Engineer: The target is NADH-quinone oxidoreductase subunit E from a Gammaproteobacteria bacterium.

Target sequence: MPNSEVIRDLVAACVGQVGAPVTALRKIVDTHGHIEDEHVRIVADVFNLSLADVRGIVSFYTDFRTSPRGRKHIRICQAEACQSVGSRALTKEMTAALGIELGETSDDHAVSLESVYCLGLCASGPCAMVNERTLVHATREELLTCAEPK

Starting minibinder: SNREEEMIEQLRELLEENGLEDMFEEFMRMLEENGEITMDMLKEFVQRFQRENPGRKQVKYHILYIFDQYLQ

Folding the sequences together gives this model.
Amino acid sequence: MPNSEVIRDLVAACVGQVGAPVTALRKIVDTHGHIEDEHVRIVADVFNLSLADVRGIVSFYTDFRTSPRGRKHIRICQAEACQSVGSRALTKEMTAALGIELGETSDDHAVSLESVYCLGLCASGPCAMVNERTLVHATREELLTCAEPK
Amino acid sequence: SNREEEMIEQLRELLEENGLEDMFEEFMRMLEENGEITMDMLKEFVQRFQRENPGRKQVKYHILYIFDQYLQ
């Protein structure tokens, strides 16, 4: 669990970059998994923005999740090449089966469903990940049986 | 490049949808003058956008999002 000083250092390193504060928010998600209220305050402070401004950015893009990832996190490739070989259908099947949308975590925190891009394996699509495990020719059954806990 | 073309198209769509075609024309003029997309050019465009459109914060943040995606 990174502490707030680590997060503040990460955010401060983004000062002067073209995409900041957006880049800072992306890096928080990459390292911490989601954006907390404390992170919003840090970004607002570092970039001299209102809390409303930062919350607006966070809420507009599904990339910037605000809830913890589930104990099992499923990522389905959304790249155009994977969608053409079945990822679009797989995504619909998974949202129906889990009762959540992309970017959401189940109410019991057992599973989360997320997007991923550019896995480099689209020729073997649909591609997905369960935690750190990469799957090719991914199916609904495969993704569901890896849920933990069930 | 494909990434460059995708970024330019996303920027065009954003600006046209918001009635800011003049800002897209300015972006393309800056690109023509600079000869390539650089970080300094993108920073300058954001500064000009903010100066000319200070009430358009949400559009500005989306420009930053598009540029962040391109620069990854």

Analyst: All structures and outcomes here are computed predictions, with no binding measured.

Engineer: Should the binder variant His62Trp/Tyr65Phe be considered a downgrade from the starting design, our template?

Analyst: Yes, a large predicted downgrade. In the template, binder His62 hydrogen-bonds to target Tyr61, while binder Tyr65 lies against target Val22 and Tyr61 and hydrogen-bonds to Asp63. The variant has no reliable placement. Tryptophan's bulk or phenylalanine's missing hydroxyl could be responsible.

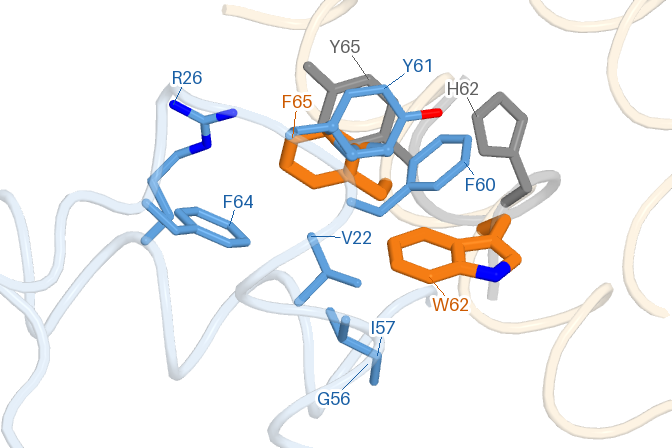
His62Trp/Tyr65Phe near target Val22, Phe60 and Tyr61, with old side chains gray, new ones orange and target residues blue. Dashes in these pictures mark polar contacts in a single prediction; the description keeps to bonds found in a majority of the models.

Engineer: Would Lys57Leu/Tyr61Lys be a gain or a loss for binding?

Analyst: A large predicted loss, with no dependable docking. Leucine cannot keep binder Lys57's salt bridge to target Asp53, and lysine may poorly replace the binder ring resting on target Asp53 and Ile57.

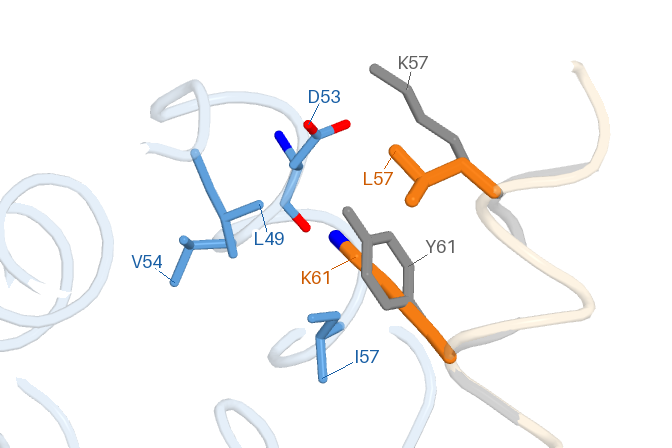
Lys57Leu/Tyr61Lys overlaid on the template's pose, near target Leu49, Asp53 and Ile57.

Engineer: Is Met39Leu/Tyr65Val a gain or a loss, in your view?

Analyst: Seemingly a heavy loss, with the modelled position uncertain. Leucine might preserve binder Met39's contact with target Val18, but valine lacks Tyr65's reach and its hydroxyl for target Asp63. Their effects cannot be separated.

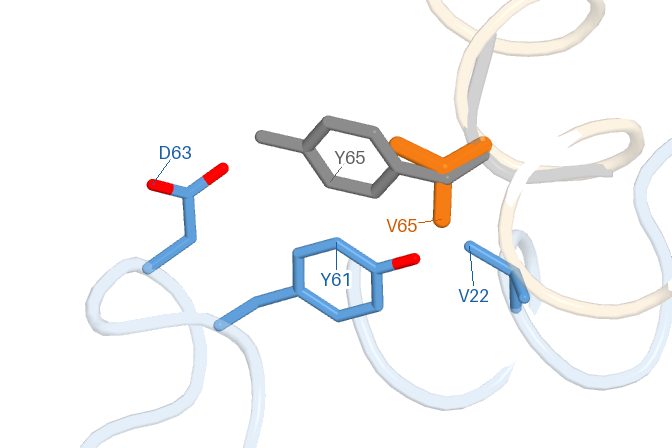
Tyr65Val overlaid on the template's pose, beside target Val22, Tyr61 and Asp63.

Engineer: Does Tyr65Gln/Asp68Phe make this a better binder?

Analyst: No, a far worse one is predicted, without a trustworthy complex. Binder Asp68 hydrogen-bonds to target Thr23 and forms a salt bridge with Arg26. Phenylalanine can do neither, and glutamine removes the ring at binder position 65.

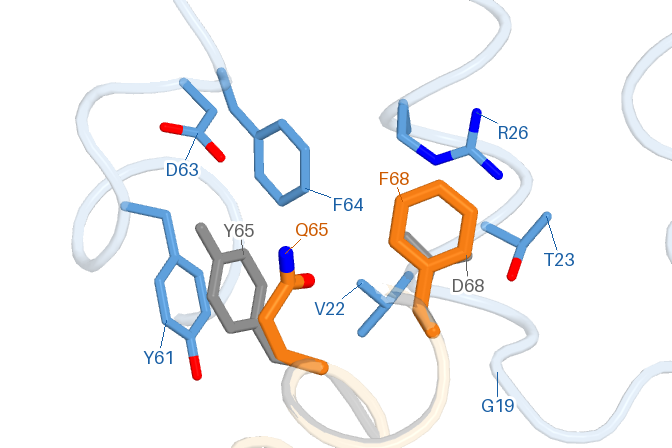
Tyr65Gln/Asp68Phe overlaid on the template's pose, near target Thr23, Arg26 and Asp63.

Engineer: Is Lys57Met/Tyr65Phe expected to keep, gain or lose binding?

Analyst: It is expected to lose a great deal, and its placement is unclear. Both substitutions roughly preserve shape but remove polar groups, suggesting that the link to target Asp53, Asp63 or both matters.

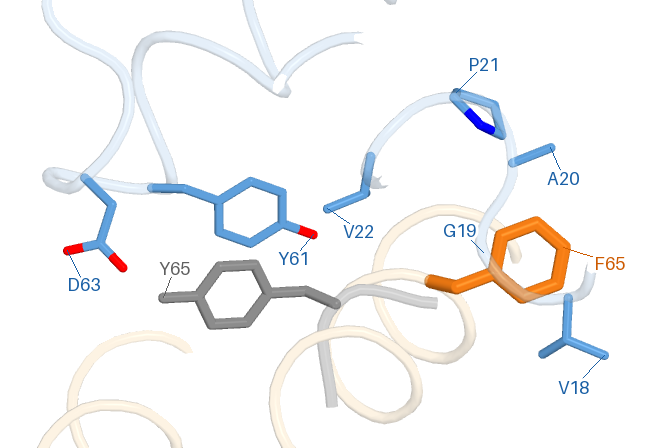
Tyr65Phe beside target Val22, Tyr61 and Asp63.

Engineer: Does Tyr61Trp/Tyr65Arg improve binding?

Analyst: No, predicted binding is much worse, with no settled arrangement. Arginine could in principle pair with target Asp63, but gives up aromatic packing against target Val22 and Tyr61. Tryptophan may also crowd target Ile57.

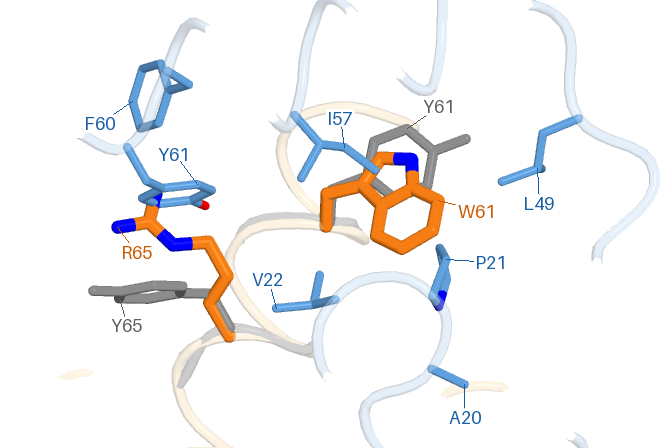
Tyr61Trp/Tyr65Arg overlaid on the template's pose, near target Val22, Ile57 and Tyr61.

Engineer: Should Tyr61Asn/Leu64Met count as a downgrade from the template?

Analyst: Yes, a steep computed downgrade, without reliable docking. Small, polar asparagine probably covers target Ile57 poorly. Binder Leu64 sits against target Gly19 and Val22, and methionine's own effect there is unresolved.

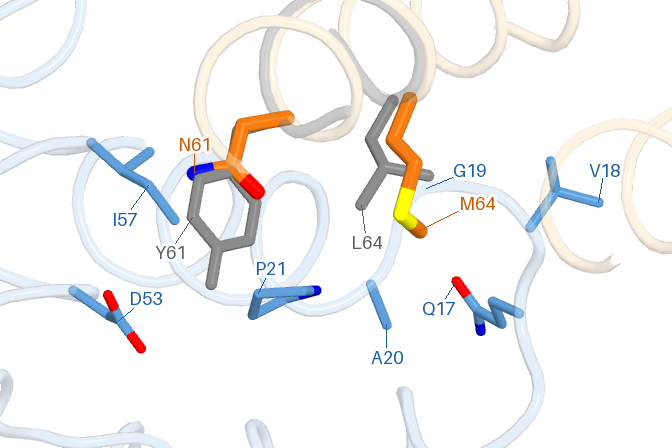
Tyr61Asn/Leu64Met overlaid on the template's pose, near target Gly19, Asp53 and Ile57.

Engineer: Would Lys43Thr/Leu64Val be a gain or a loss?

Analyst: A large predicted loss, leaving the binding mode uncertain. Lys43, on the binder's third helix, hydrogen-bonds to the backbone of target Gly16 and touches Val18. Both replacements are shorter and beta-branched, so they may lose reach and destabilize their helices.

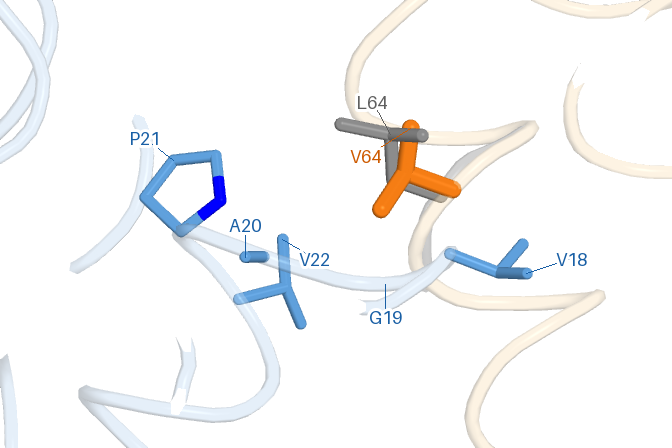
Leu64Val overlaid on the template's pose, beside target Gly19 and Val22.

Engineer: How do you judge Lys43Val/Leu64Ile, gain or loss?

Analyst: Seemingly a severe loss, as no convincing complex is predicted. Valine's side chain cannot hydrogen-bond to target Gly16. Isoleucine keeps leucine's size, but its branching may fit poorly against target Gly19 and Val22.

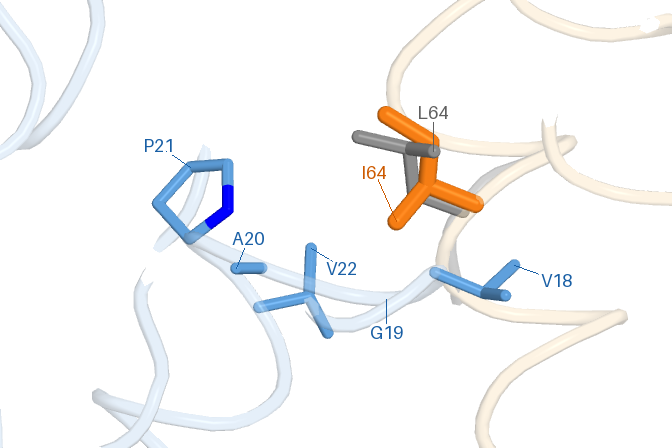
Leu64Ile overlaid on the template's pose, beside target Gly19 and Val22.

Engineer: Does Phe67Tyr/Asp68Asn make a better binder?

Analyst: No, a much worse one in the prediction, with no clear placement. Binder Phe67 rests on nonpolar target Val18, where an added hydroxyl may be unwelcome. Asparagine also removes the charge that pairs with target Arg26.

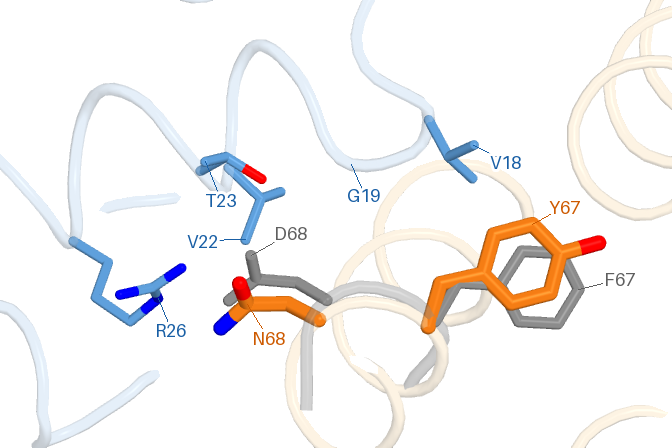
Phe67Tyr/Asp68Asn overlaid on the template's pose, near target Val18, Thr23 and Arg26.

Engineer: Should we expect Phe67Tyr/Gln72Leu to keep, gain or lose binding?

Analyst: Expect a large loss, with docking unresolved. The binder's terminal Gln72 lies against target Arg26, which may prefer a polar neighbor. Both variants containing Phe67Tyr fare badly, but neither isolates it.

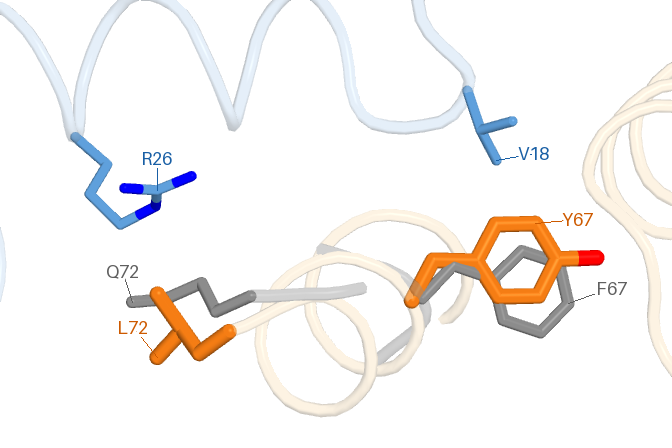
Phe67Tyr/Gln72Leu overlaid on the template's pose, beside target Val18 and Arg26.

Engineer: Does Tyr61Leu/Leu64Met improve binding?

Analyst: Yes, predicted binding improves, and this becomes the template. Binder Leu61 keeps tyrosine's contacts with target Asp53 and Ile57 and adds Pro21 and Leu49. Binder Met64 keeps target Gly19 and trades Val22 for Pro21, while binder His62 gains target Ile57.

Tyr61Asn/Leu64Met differs only at binder position 61, so leucine clearly beats asparagine there, probably by matching this largely nonpolar patch. The gain over the old template could come from either substitution or both.

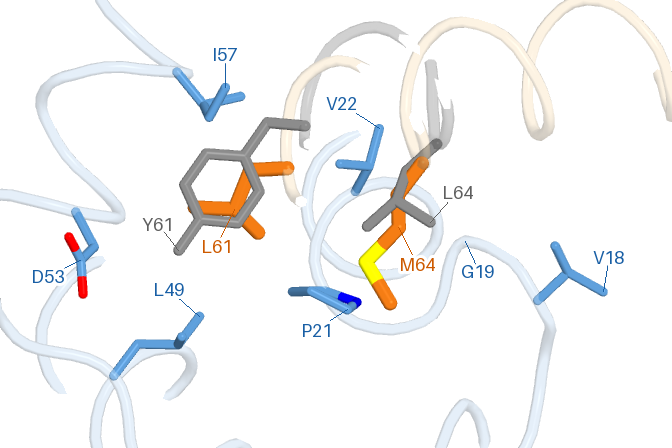
Tyr61Leu/Leu64Met among target Gly19, Pro21, Leu49, Asp53 and Ile57.

Engineer: Should Met39Glu/Val46Leu be considered a downgrade from the template?

Analyst: No, a predicted upgrade, and both substitutions join the template. Binder Val46 only grazes target Val18, whereas the longer leucine settles against it. Binder Glu39 touches that same valine, as methionine does. Fuller coverage of Val18 is a plausible explanation, though neither substitution appears alone.

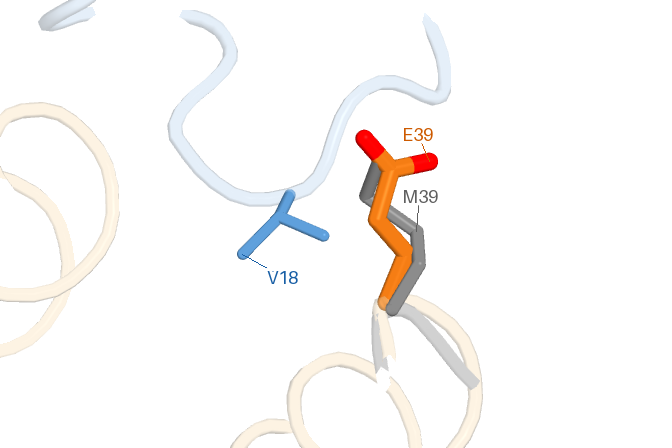
Met39Glu beside target Val18.

Engineer: Would Gln10Lys/Gln69Lys be a gain or a loss?

Analyst: Neither one, by prediction, so the template stays. Binder position 10 has no consistent target contact either way. Binder Lys69 turns a glancing contact with target Asp63 into a salt bridge, but binder Gln58 loses its hydrogen bond to the backbone of target Asp53. These changes may cancel.

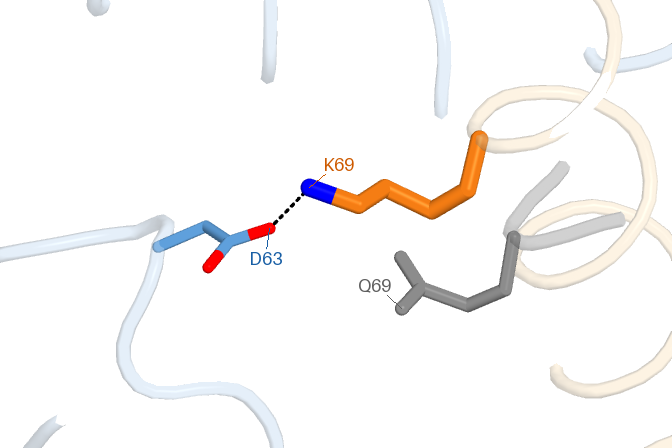
Gln69Lys beside target Asp63.

Engineer: In your view, is Tyr65Trp/Leu71Phe a gain or a loss?

Analyst: Seemingly a large loss in modelled binding. Binder Trp65 still meets target Val22, Tyr61 and Phe64, but loses tyrosine's packing and hydrogen bond with Asp63. Binder Phe71 retains leucine's contact with target Val18, and binder Asp68 adds packing against target Arg26. The missing hydrogen bond is a likely cause, although extra bulk at either position could contribute.

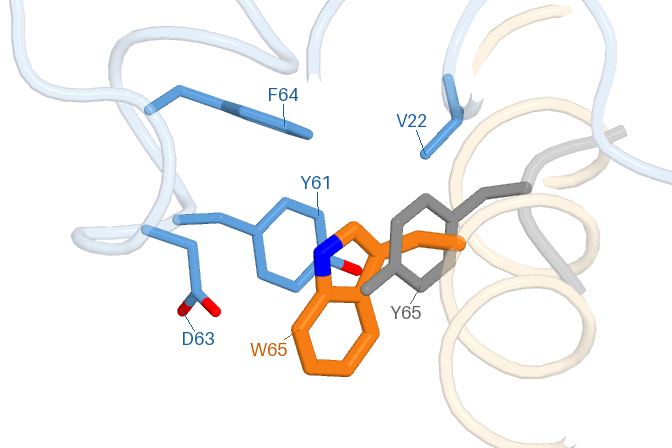
Tyr65Trp among target Val22, Tyr61, Asp63 and Phe64.

Engineer: Does Asp40Glu/Leu61Phe make this a better binder?

Analyst: No, a worse one is predicted. Neither residue at binder position 40 steadily touches the target. Binder Leu61 now meets target Pro21, Asp53 and Ile57, and phenylalanine exchanges Pro21 for Leu49. Binder Lys57 also loses target Leu49, binder His62 loses target Ile57, and binder Gln58 loses its hydrogen bond to target Asp53. The larger ring may displace its neighbors.

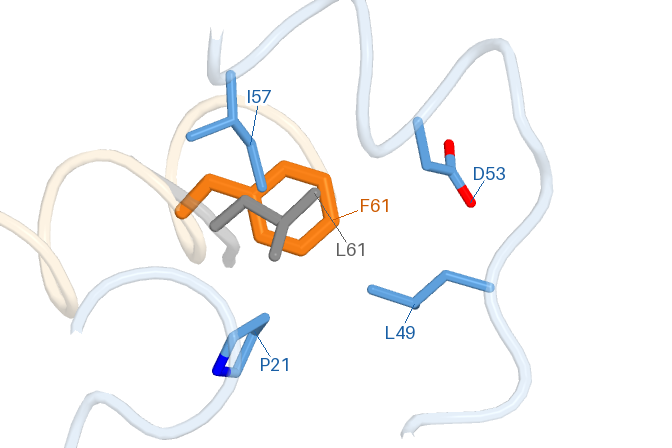
Leu61Phe among target Pro21, Leu49, Asp53 and Ile57.

Engineer: Which design is best overall?

Analyst: The one carrying Met39Glu/Val46Leu/Tyr61Leu/Leu64Met. It is predicted to be far better than the start, with a confidently modelled interface.

Final sequence: SNREEEMIEQLRELLEENGLEDMFEEFMRMLEENGEITEDMLKEFLQRFQRENPGRKQVKLHIMYIFDQYLQ

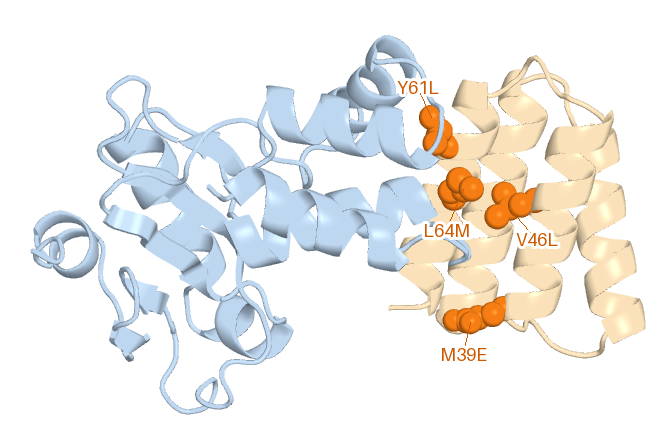
The final complex, with the target pale blue, the binder pale orange and side chains that differ from the start as orange spheres.

Engineer: What does this target want from a binder?

Analyst: The predictions favor surrounding target Val18 with nonpolar surface from binder Leu42, Leu46, Phe67 and Leu71. Binder Glu39 and Lys43 also touch it, and the lysine reaches the backbone of target Gly16.

On the binder's fourth helix, they favor aliphatic Leu61 and flexible Met64 together against target Pro21. Around these sit matched polar groups: binder Lys57 and Gln58 for target Asp53, binder His62 for target Tyr61, and negatively charged binder Asp68 for target Thr23 and Arg26. Binder position 65 appears to need tyrosine's ring for packing and its hydroxyl for target Asp63. Every variant replacing it fares far worse, though each carries a second substitution.

With that same caveat, the predictions disfavor polar or bulky aromatic replacements at binder position 61, beta-branched residues at 43 and 64, tyrosine at 67, and removing the charge at 57 or 68.